# Side-chain edits in a minibinder against a DUF4158 domain

The surface this binder covered, on a DUF4158 domain-containing protein from a Poribacteria bacterium, was mostly helical. Aromatic and aliphatic side chains made up much of it, interspersed with lysines, arginines and other polar groups. All structures and outcomes here were computed rather than measured, and real binding may differ.

Target sequence: MPKPTASTTYFFTQAEHEILKSICAYMVGVPCDTALDIPVITIDTFVKQLPKTLRTQLRFALFLFQWAPVIFIGKLRHFTQLDPPDAVRYIDTWAKSRLGVRRKLFRGLRDIAFLGYYSAR

Starting binder, 89 residues: DPFFVSFRLEDGKFVATPGDDGQDEEETLDQLVDFVKALLEALKKFSKKKYRAAAEEMLEAVEEPPEIGKNKDYIKEIKEAIKDFLENN

Predicted complex (target, then binder):
């Protein structure tokens, strides 16, 4: 049987990997570059081990986070397209939201970013 | 089944823990449905091509198999909201 290692099966799409990479960069305070590729792969590997319910919720949280700048800071841009001052302001709206659902979504995304980054070392 | 959890490292393994802040889970899920509807409406600020593609992408993001214990399946409610948006816009 030929090696299956040439094909890595990811749960997240490439676009979702870019969102996760940007989240990691802001949460940790490091440049958003290829040094974050392994942390993002680590996140993907971890998420594949979760129950389907949690995997679905995380995917959906990424979508909401990517598209919601229009609601919360009035910018017609995705999160990954925001200039750093706008991205910091946007992230702050989630962290300090009076709506518990937003704080829960944010904490989940923050937690997997930290775990992915610090576990990849 | 809890909605969204925190994560921590325990004994070298990642563990999902409840992120409960005292808010009723049914209220949290109602807020999520309302948030999705608000996002769908706000998407109309983009071109029709873009907001339809976004809604289709959102629907795909929630197409994963349903949770065990289907009573009050909030994924179905969210999917219906997205489908209604695509049908009417």

The binder's strands laid F7 and F14 against a patch that included target F46, L50, I112 and L115. Its first helix ran from target V101, met by binder T28, Q31 and L32, to target W67, met by binder L39 and L43. Its second helix lay across target F60 and F63. Each variant was built on the running best and ranked against it.

## Round 1: G19Q

Against the starting design, G19Q was predicted to improve binding. The glycine, in a binder loop, had made no lasting contact with the target. Glutamine lay against target K104 and R107 and hydrogen-bonded to the K104 backbone. Lysine and arginine have long carbon stems beneath their charges, and giving those a partner probably helped. The edit was carried forward.

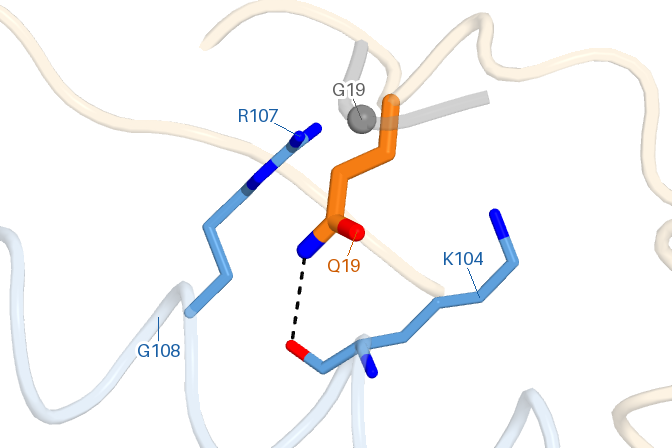
G19Q beside target K104, R107 and G108, with the old side chain in gray, the new one in orange and target residues in blue. In every panel, a dashed line is a polar contact in that particular model; the discussion ignores those that don't recur across predictions.

## Round 2: Q31K and L32F

The Q31K and L32F variant showed far poorer predicted binding. Both original residues, on the first helix, had touched target V101, and Q31 had hydrogen-bonded to the backbone of target G100 and V101. The variant could not be placed reliably on the target, so there were no new contacts to interpret, and neither edit could be blamed alone. Both were dropped.

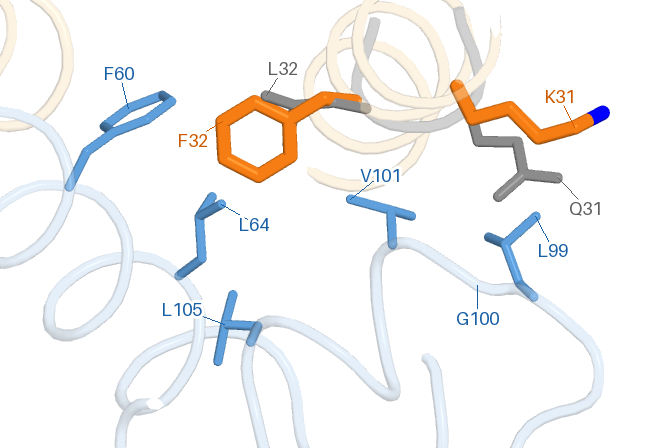
Q31K and L32F with target F60, L64, L99, G100, V101 and L105.

## Round 3: F14L

With F14L, the binder was expected to be on par with the running best. On the second strand, phenylalanine had touched target F46, I112 and L115. Leucine kept target F46, reached L50 and made a backbone hydrogen bond to Q49, while binder L9 picked up target L115. The patch seemed able to redistribute its hydrophobic contacts. F14 stayed.

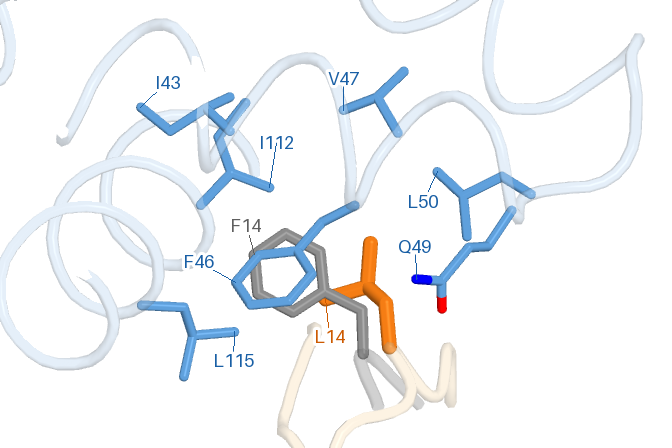
F14L among target F46, Q49, L50, I112 and L115.

## Round 4: F35Y and A61G

Together, F35Y and A61G were predicted to leave a much poorer binder. F35, on the first helix, had sat among target L64, A68, I71, F72 and W94. Tyrosine lost A68 and I71 and reached target R102. On the second helix, glycine exchanged alanine's contact with target F60 for a backbone hydrogen bond to R59.

A hydroxyl is costly to bury in a greasy pocket, and glycine tends to destabilize helices, so either edit could have done the damage. Neither was kept.

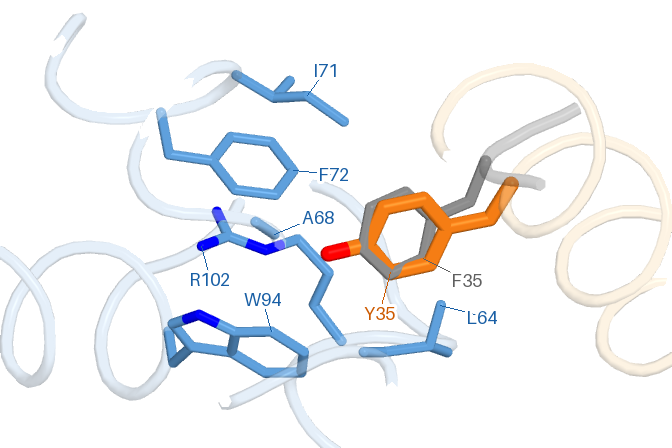
F35Y among target L64, A68, I71, F72, W94 and R102.

## Round 5: E63D

The E63D variant bound far more poorly in the prediction. Glutamate, on the second helix, had rested on target T56, which the shorter aspartate only grazed. Elsewhere, binder F46 lost target W67. Aspartate's lower helix propensity may have contributed, but the contacts hardly explained so large a drop. E63 stayed.

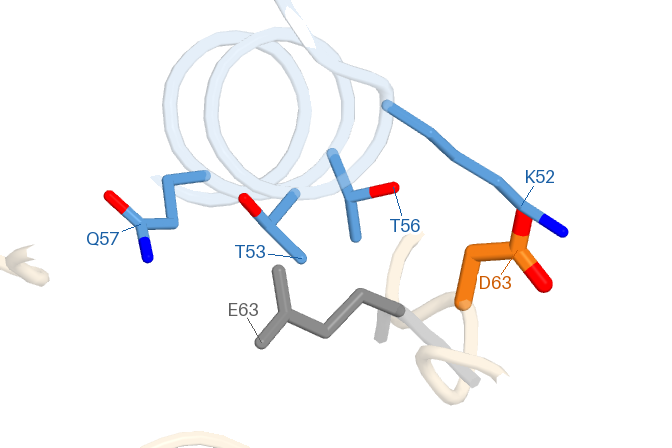
E63D near target K52, T53, T56 and Q57.

## Round 6: P65I

P65I gave a binder expected to outperform the running best. The proline, in the loop after the second helix, had had no consistent partner, whereas isoleucine reached target T56 and F60. Its neighbours adjusted too: binder E64 replaced E63 against target T56, and binder P66 met target T53. Covering more of the F60 ring with a hydrophobic side chain plausibly helped, as might freeing the backbone from proline. The edit joined G19Q.

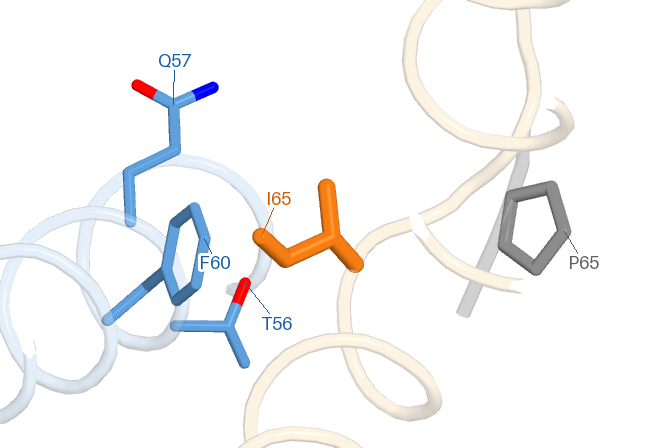
P65I with target T56, Q57 and F60, the old binder superposed on the new pose.

## Round 7: Q19I

Against the running best, Q19I was predicted to leave binding about unchanged. Isoleucine still lay against target K104 and R107 but gave up glutamine's hydrogen bonds to K104. That lysine instead bonded to binder T28 and the backbone of binder Q23, which may have compensated. Position 19 apparently could do its job through packing alone. Q19 remained in the running best.

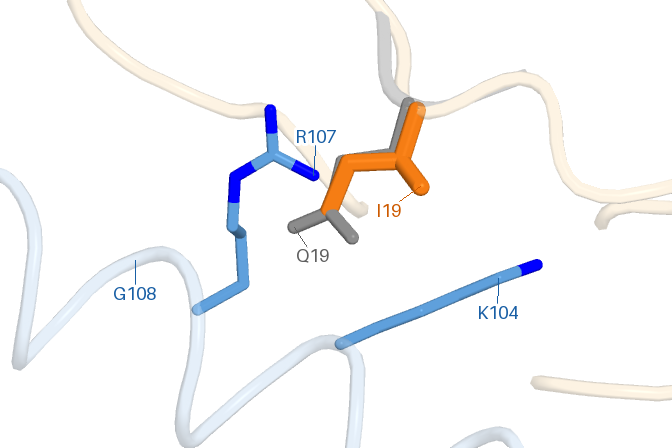
Q19I beside target K104, R107 and G108.

## Round 8: L39I and M58I

The L39I and M58I variant showed much weaker modelled binding. On the first helix, L39 had touched target W67 and I71; isoleucine kept I71 but traded W67 for F63, L64 and A68. Binder F46 also lost W67. On the second helix, position 58 kept target F60 and F63.

Uncovering the tryptophan was one plausible cost, and fitting β-branched residues into helices another, but the edits were not separated. Both were discarded.

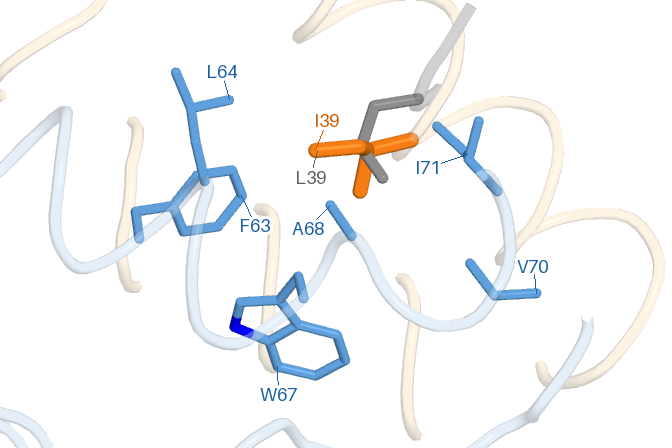
L39I among target F63, L64, W67, A68, V70 and I71.

## Round 9: Q31Y

With Q31Y, the binder was expected to fall far below the running best. Tyrosine kept the contact with target V101 and added L99, but lost glutamine's hydrogen bond to the V101 backbone. Contacts along the binder's strands also shifted. The added packing apparently could not pay for the missing polar bond, and the edit was dropped.

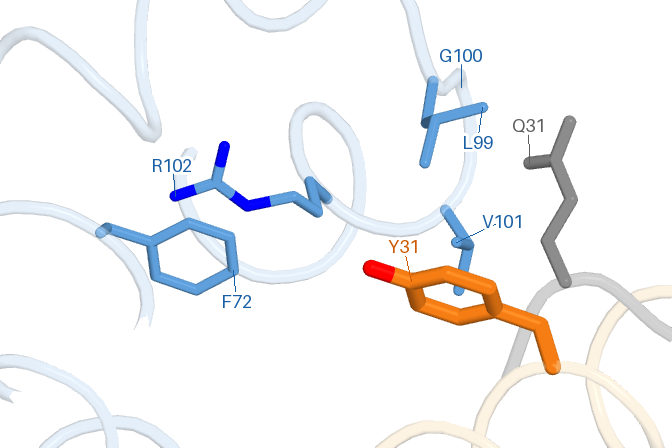
Q31Y with target F72, L99, G100, V101 and R102.

## Round 10: Q31V

Q31V was predicted to leave a far poorer binder. Valine still touched target V101 but had no polar group to offer its backbone. Further along the helix, binder F35 lost target A68 and binder V36 lost target F60, suggesting that the glutamine had helped seat this stretch. Q31 stayed.

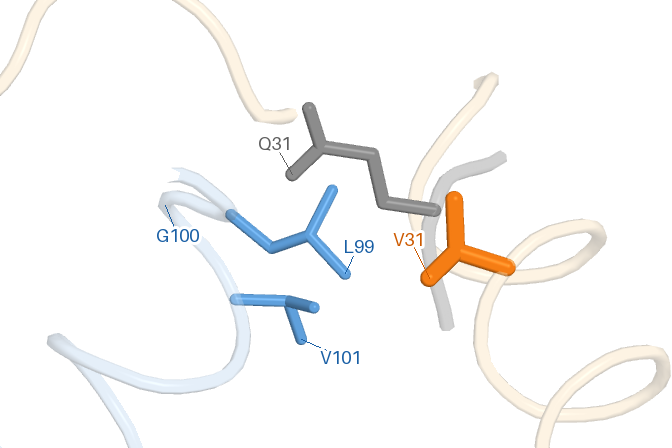
Q31V beside target L99, G100 and V101.

## Round 11: Q31S

The Q31S variant showed poorer computed binding. Serine kept the contact with target V101 without the backbone hydrogen bond, presumably because its hydroxyl could not reach. The penalty was smaller than with tyrosine or valine, perhaps because a small polar group is easier to accommodate beside exposed backbone. It was not kept.

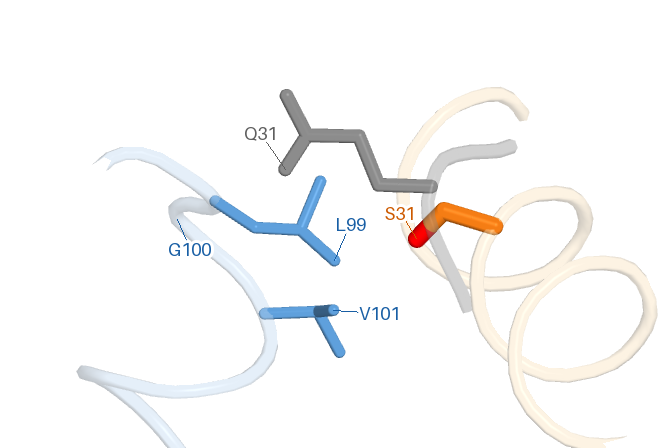
Q31S beside target L99, G100 and V101.

## Round 12: Q31I

Q31I gave a binder expected to be much weaker than the running best. Isoleucine touched target V101 but could not replace the hydrogen bond, and binder F46 lost target W67 amid other shifts. Being closer to glutamine in size than valine was no remedy, which pointed to polar chemistry as the missing ingredient. Q31 was retained.

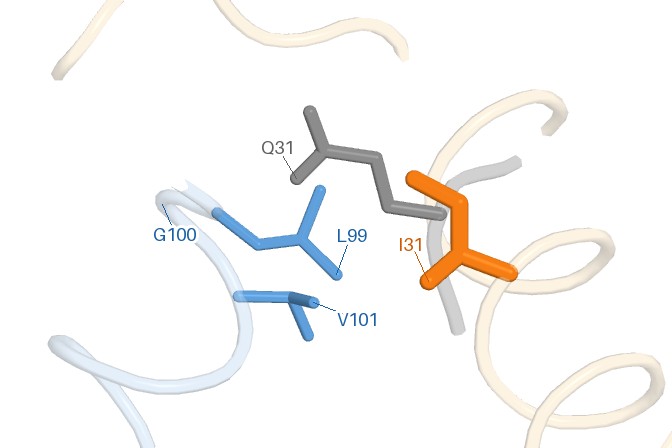
Q31I beside target L99, G100 and V101.

## Round 13: Q19I and A61I

Against the running best, Q19I with A61I was predicted to strengthen binding. On the second helix, A61 had touched target R59 and F60; isoleucine kept both and extended to F63. I19 again lay against target K104 and R107, with binder Q23 and T28 taking over the hydrogen bonding to K104.

Since Q19I alone had been neutral on the same background, the gain probably came from I61 filling space beside the two phenylalanines, although A61I was never tried alone. Both edits were carried forward.

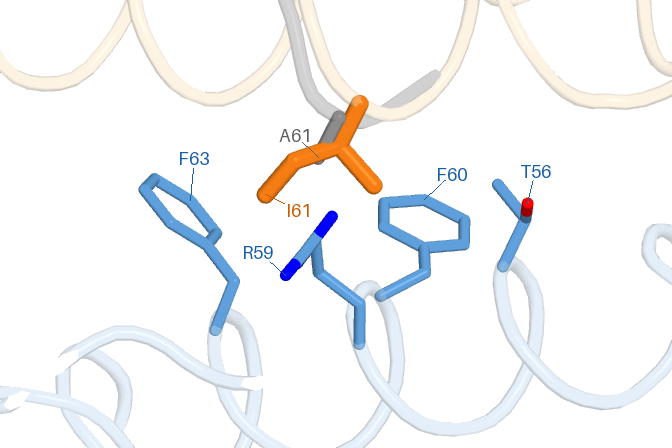
A61I with target T56, R59, F60 and F63.

## Round 14: F7W and A54L

The F7W and A54L variant showed essentially unchanged predicted binding. On the first strand, tryptophan kept the backbone hydrogen bond to target D111 and most of phenylalanine's packing, exchanging target L58 for target L54. On the binder's second helix, the new leucine touched target W67 just as alanine had. The extra bulk seemed to buy little, though opposing effects could have cancelled. Neither edit was kept.

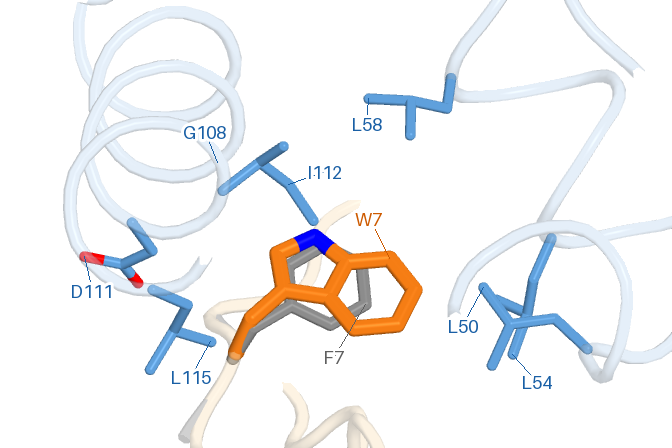
F7W among target L50, L54, L58, G108, D111 and I112.

## Round 15: I61W

With I61W, the binder was expected to be poorer than the running best. Tryptophan held target R59 and F63 but lost F60, and binder I65 came away from target T56 and F60. A salt bridge from binder D21 to target R103 also disappeared. The indole was probably too large for a space that isoleucine fitted, so I61 stayed.

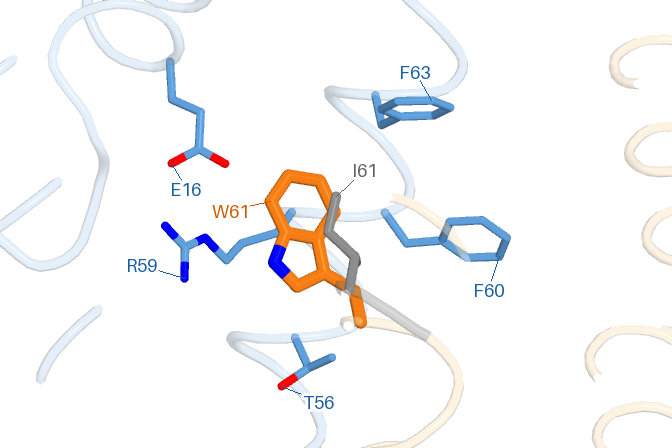
I61W with target T56, R59, F60 and F63.

## Round 16: Q31E

Q31E was predicted to leave binding about where it was. Glutamate preserved the hydrogen bonds to the backbone of target G100 and V101, kept the V101 packing and added L99. It shares glutamine's length and also ends in an oxygen able to accept a bond from backbone NH groups. That combination, absent from every other replacement tried here, seemed to be what the site required. Q31 remained.

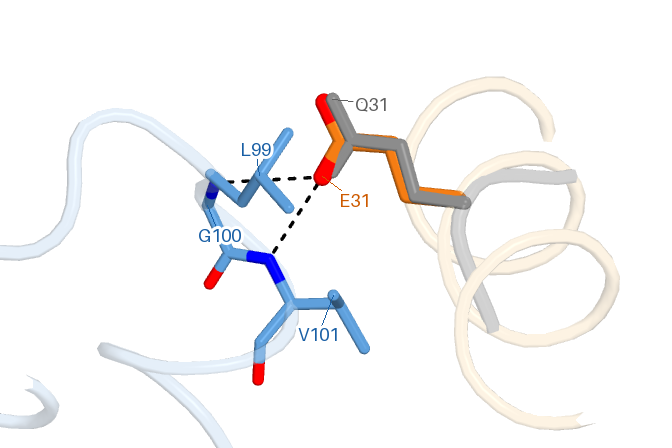
Q31E beside target L99, G100 and V101.

## Round 17: E64D

The E64D variant showed about the same modelled binding. At the end of the second helix, glutamate had formed a salt bridge with target K52 and touched T56. Aspartate merely rested against K52. The bridge apparently contributed little, as is common for ion pairs near solvent. The edit was not adopted.

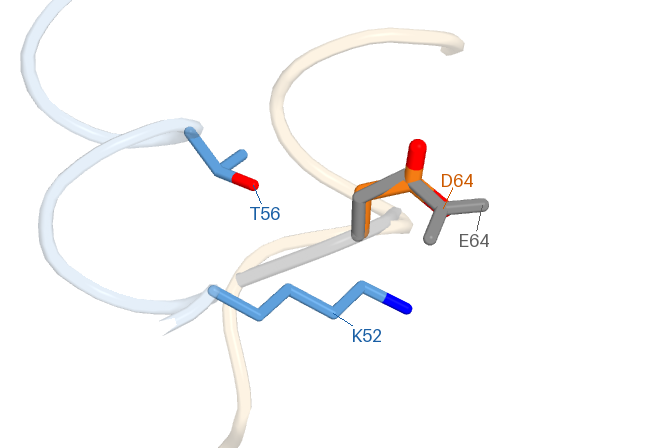
E64D near target K52 and T56.

## What this target wants from a binder

The overall best design carried G19I, A61I and P65I, and its predicted binding was far better than that of the start.

Best sequence: DPFFVSFRLEDGKFVATPIDDGQDEEETLDQLVDFVKALLEALKKFSKKKYRAAAEEMLEIVEEIPEIGKNKDYIKEIKEAIKDFLENN

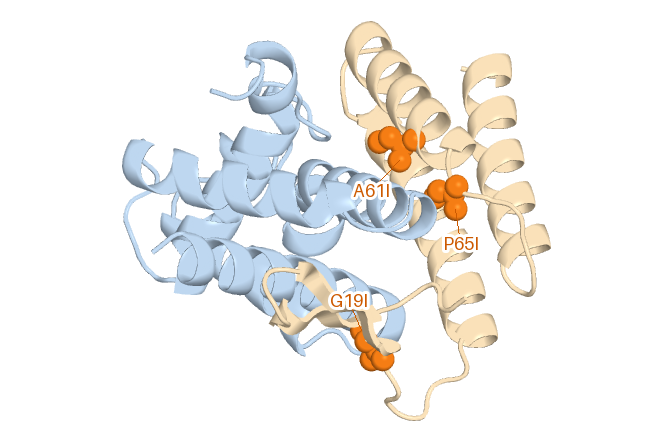
The whole final complex, with the target in pale blue, the binder in pale orange and side chains that differ from the start as orange spheres.

The predictions favored broad hydrophobic coverage. In the confidently modelled final interface, binder F7 and F14 covered the patch around target L50 and I112, binder F35 sat beside target F72 and W94, and binder L39, L43 and F46 gathered around target W67. The strands tolerated other hydrophobic residues: leucine at 14 and, alongside A54L, tryptophan at 7.

Around target F60, the favored side chains were medium-sized and aliphatic, with isoleucine at binder positions 61 and 65. Binder position 19 did best with a side chain lying along target K104 and R107, either glutamine or isoleucine. The clearest polar preference was at binder position 31, where glutamine or glutamate could reach the backbone of target G100 and V101.

The predictions argued against short, hydrophobic or aromatic residues at binder position 31, tryptophan at 61 and aspartate at 63. They also disfavored Q31K with L32F, F35Y with A61G, and L39I with M58I, though only as pairs.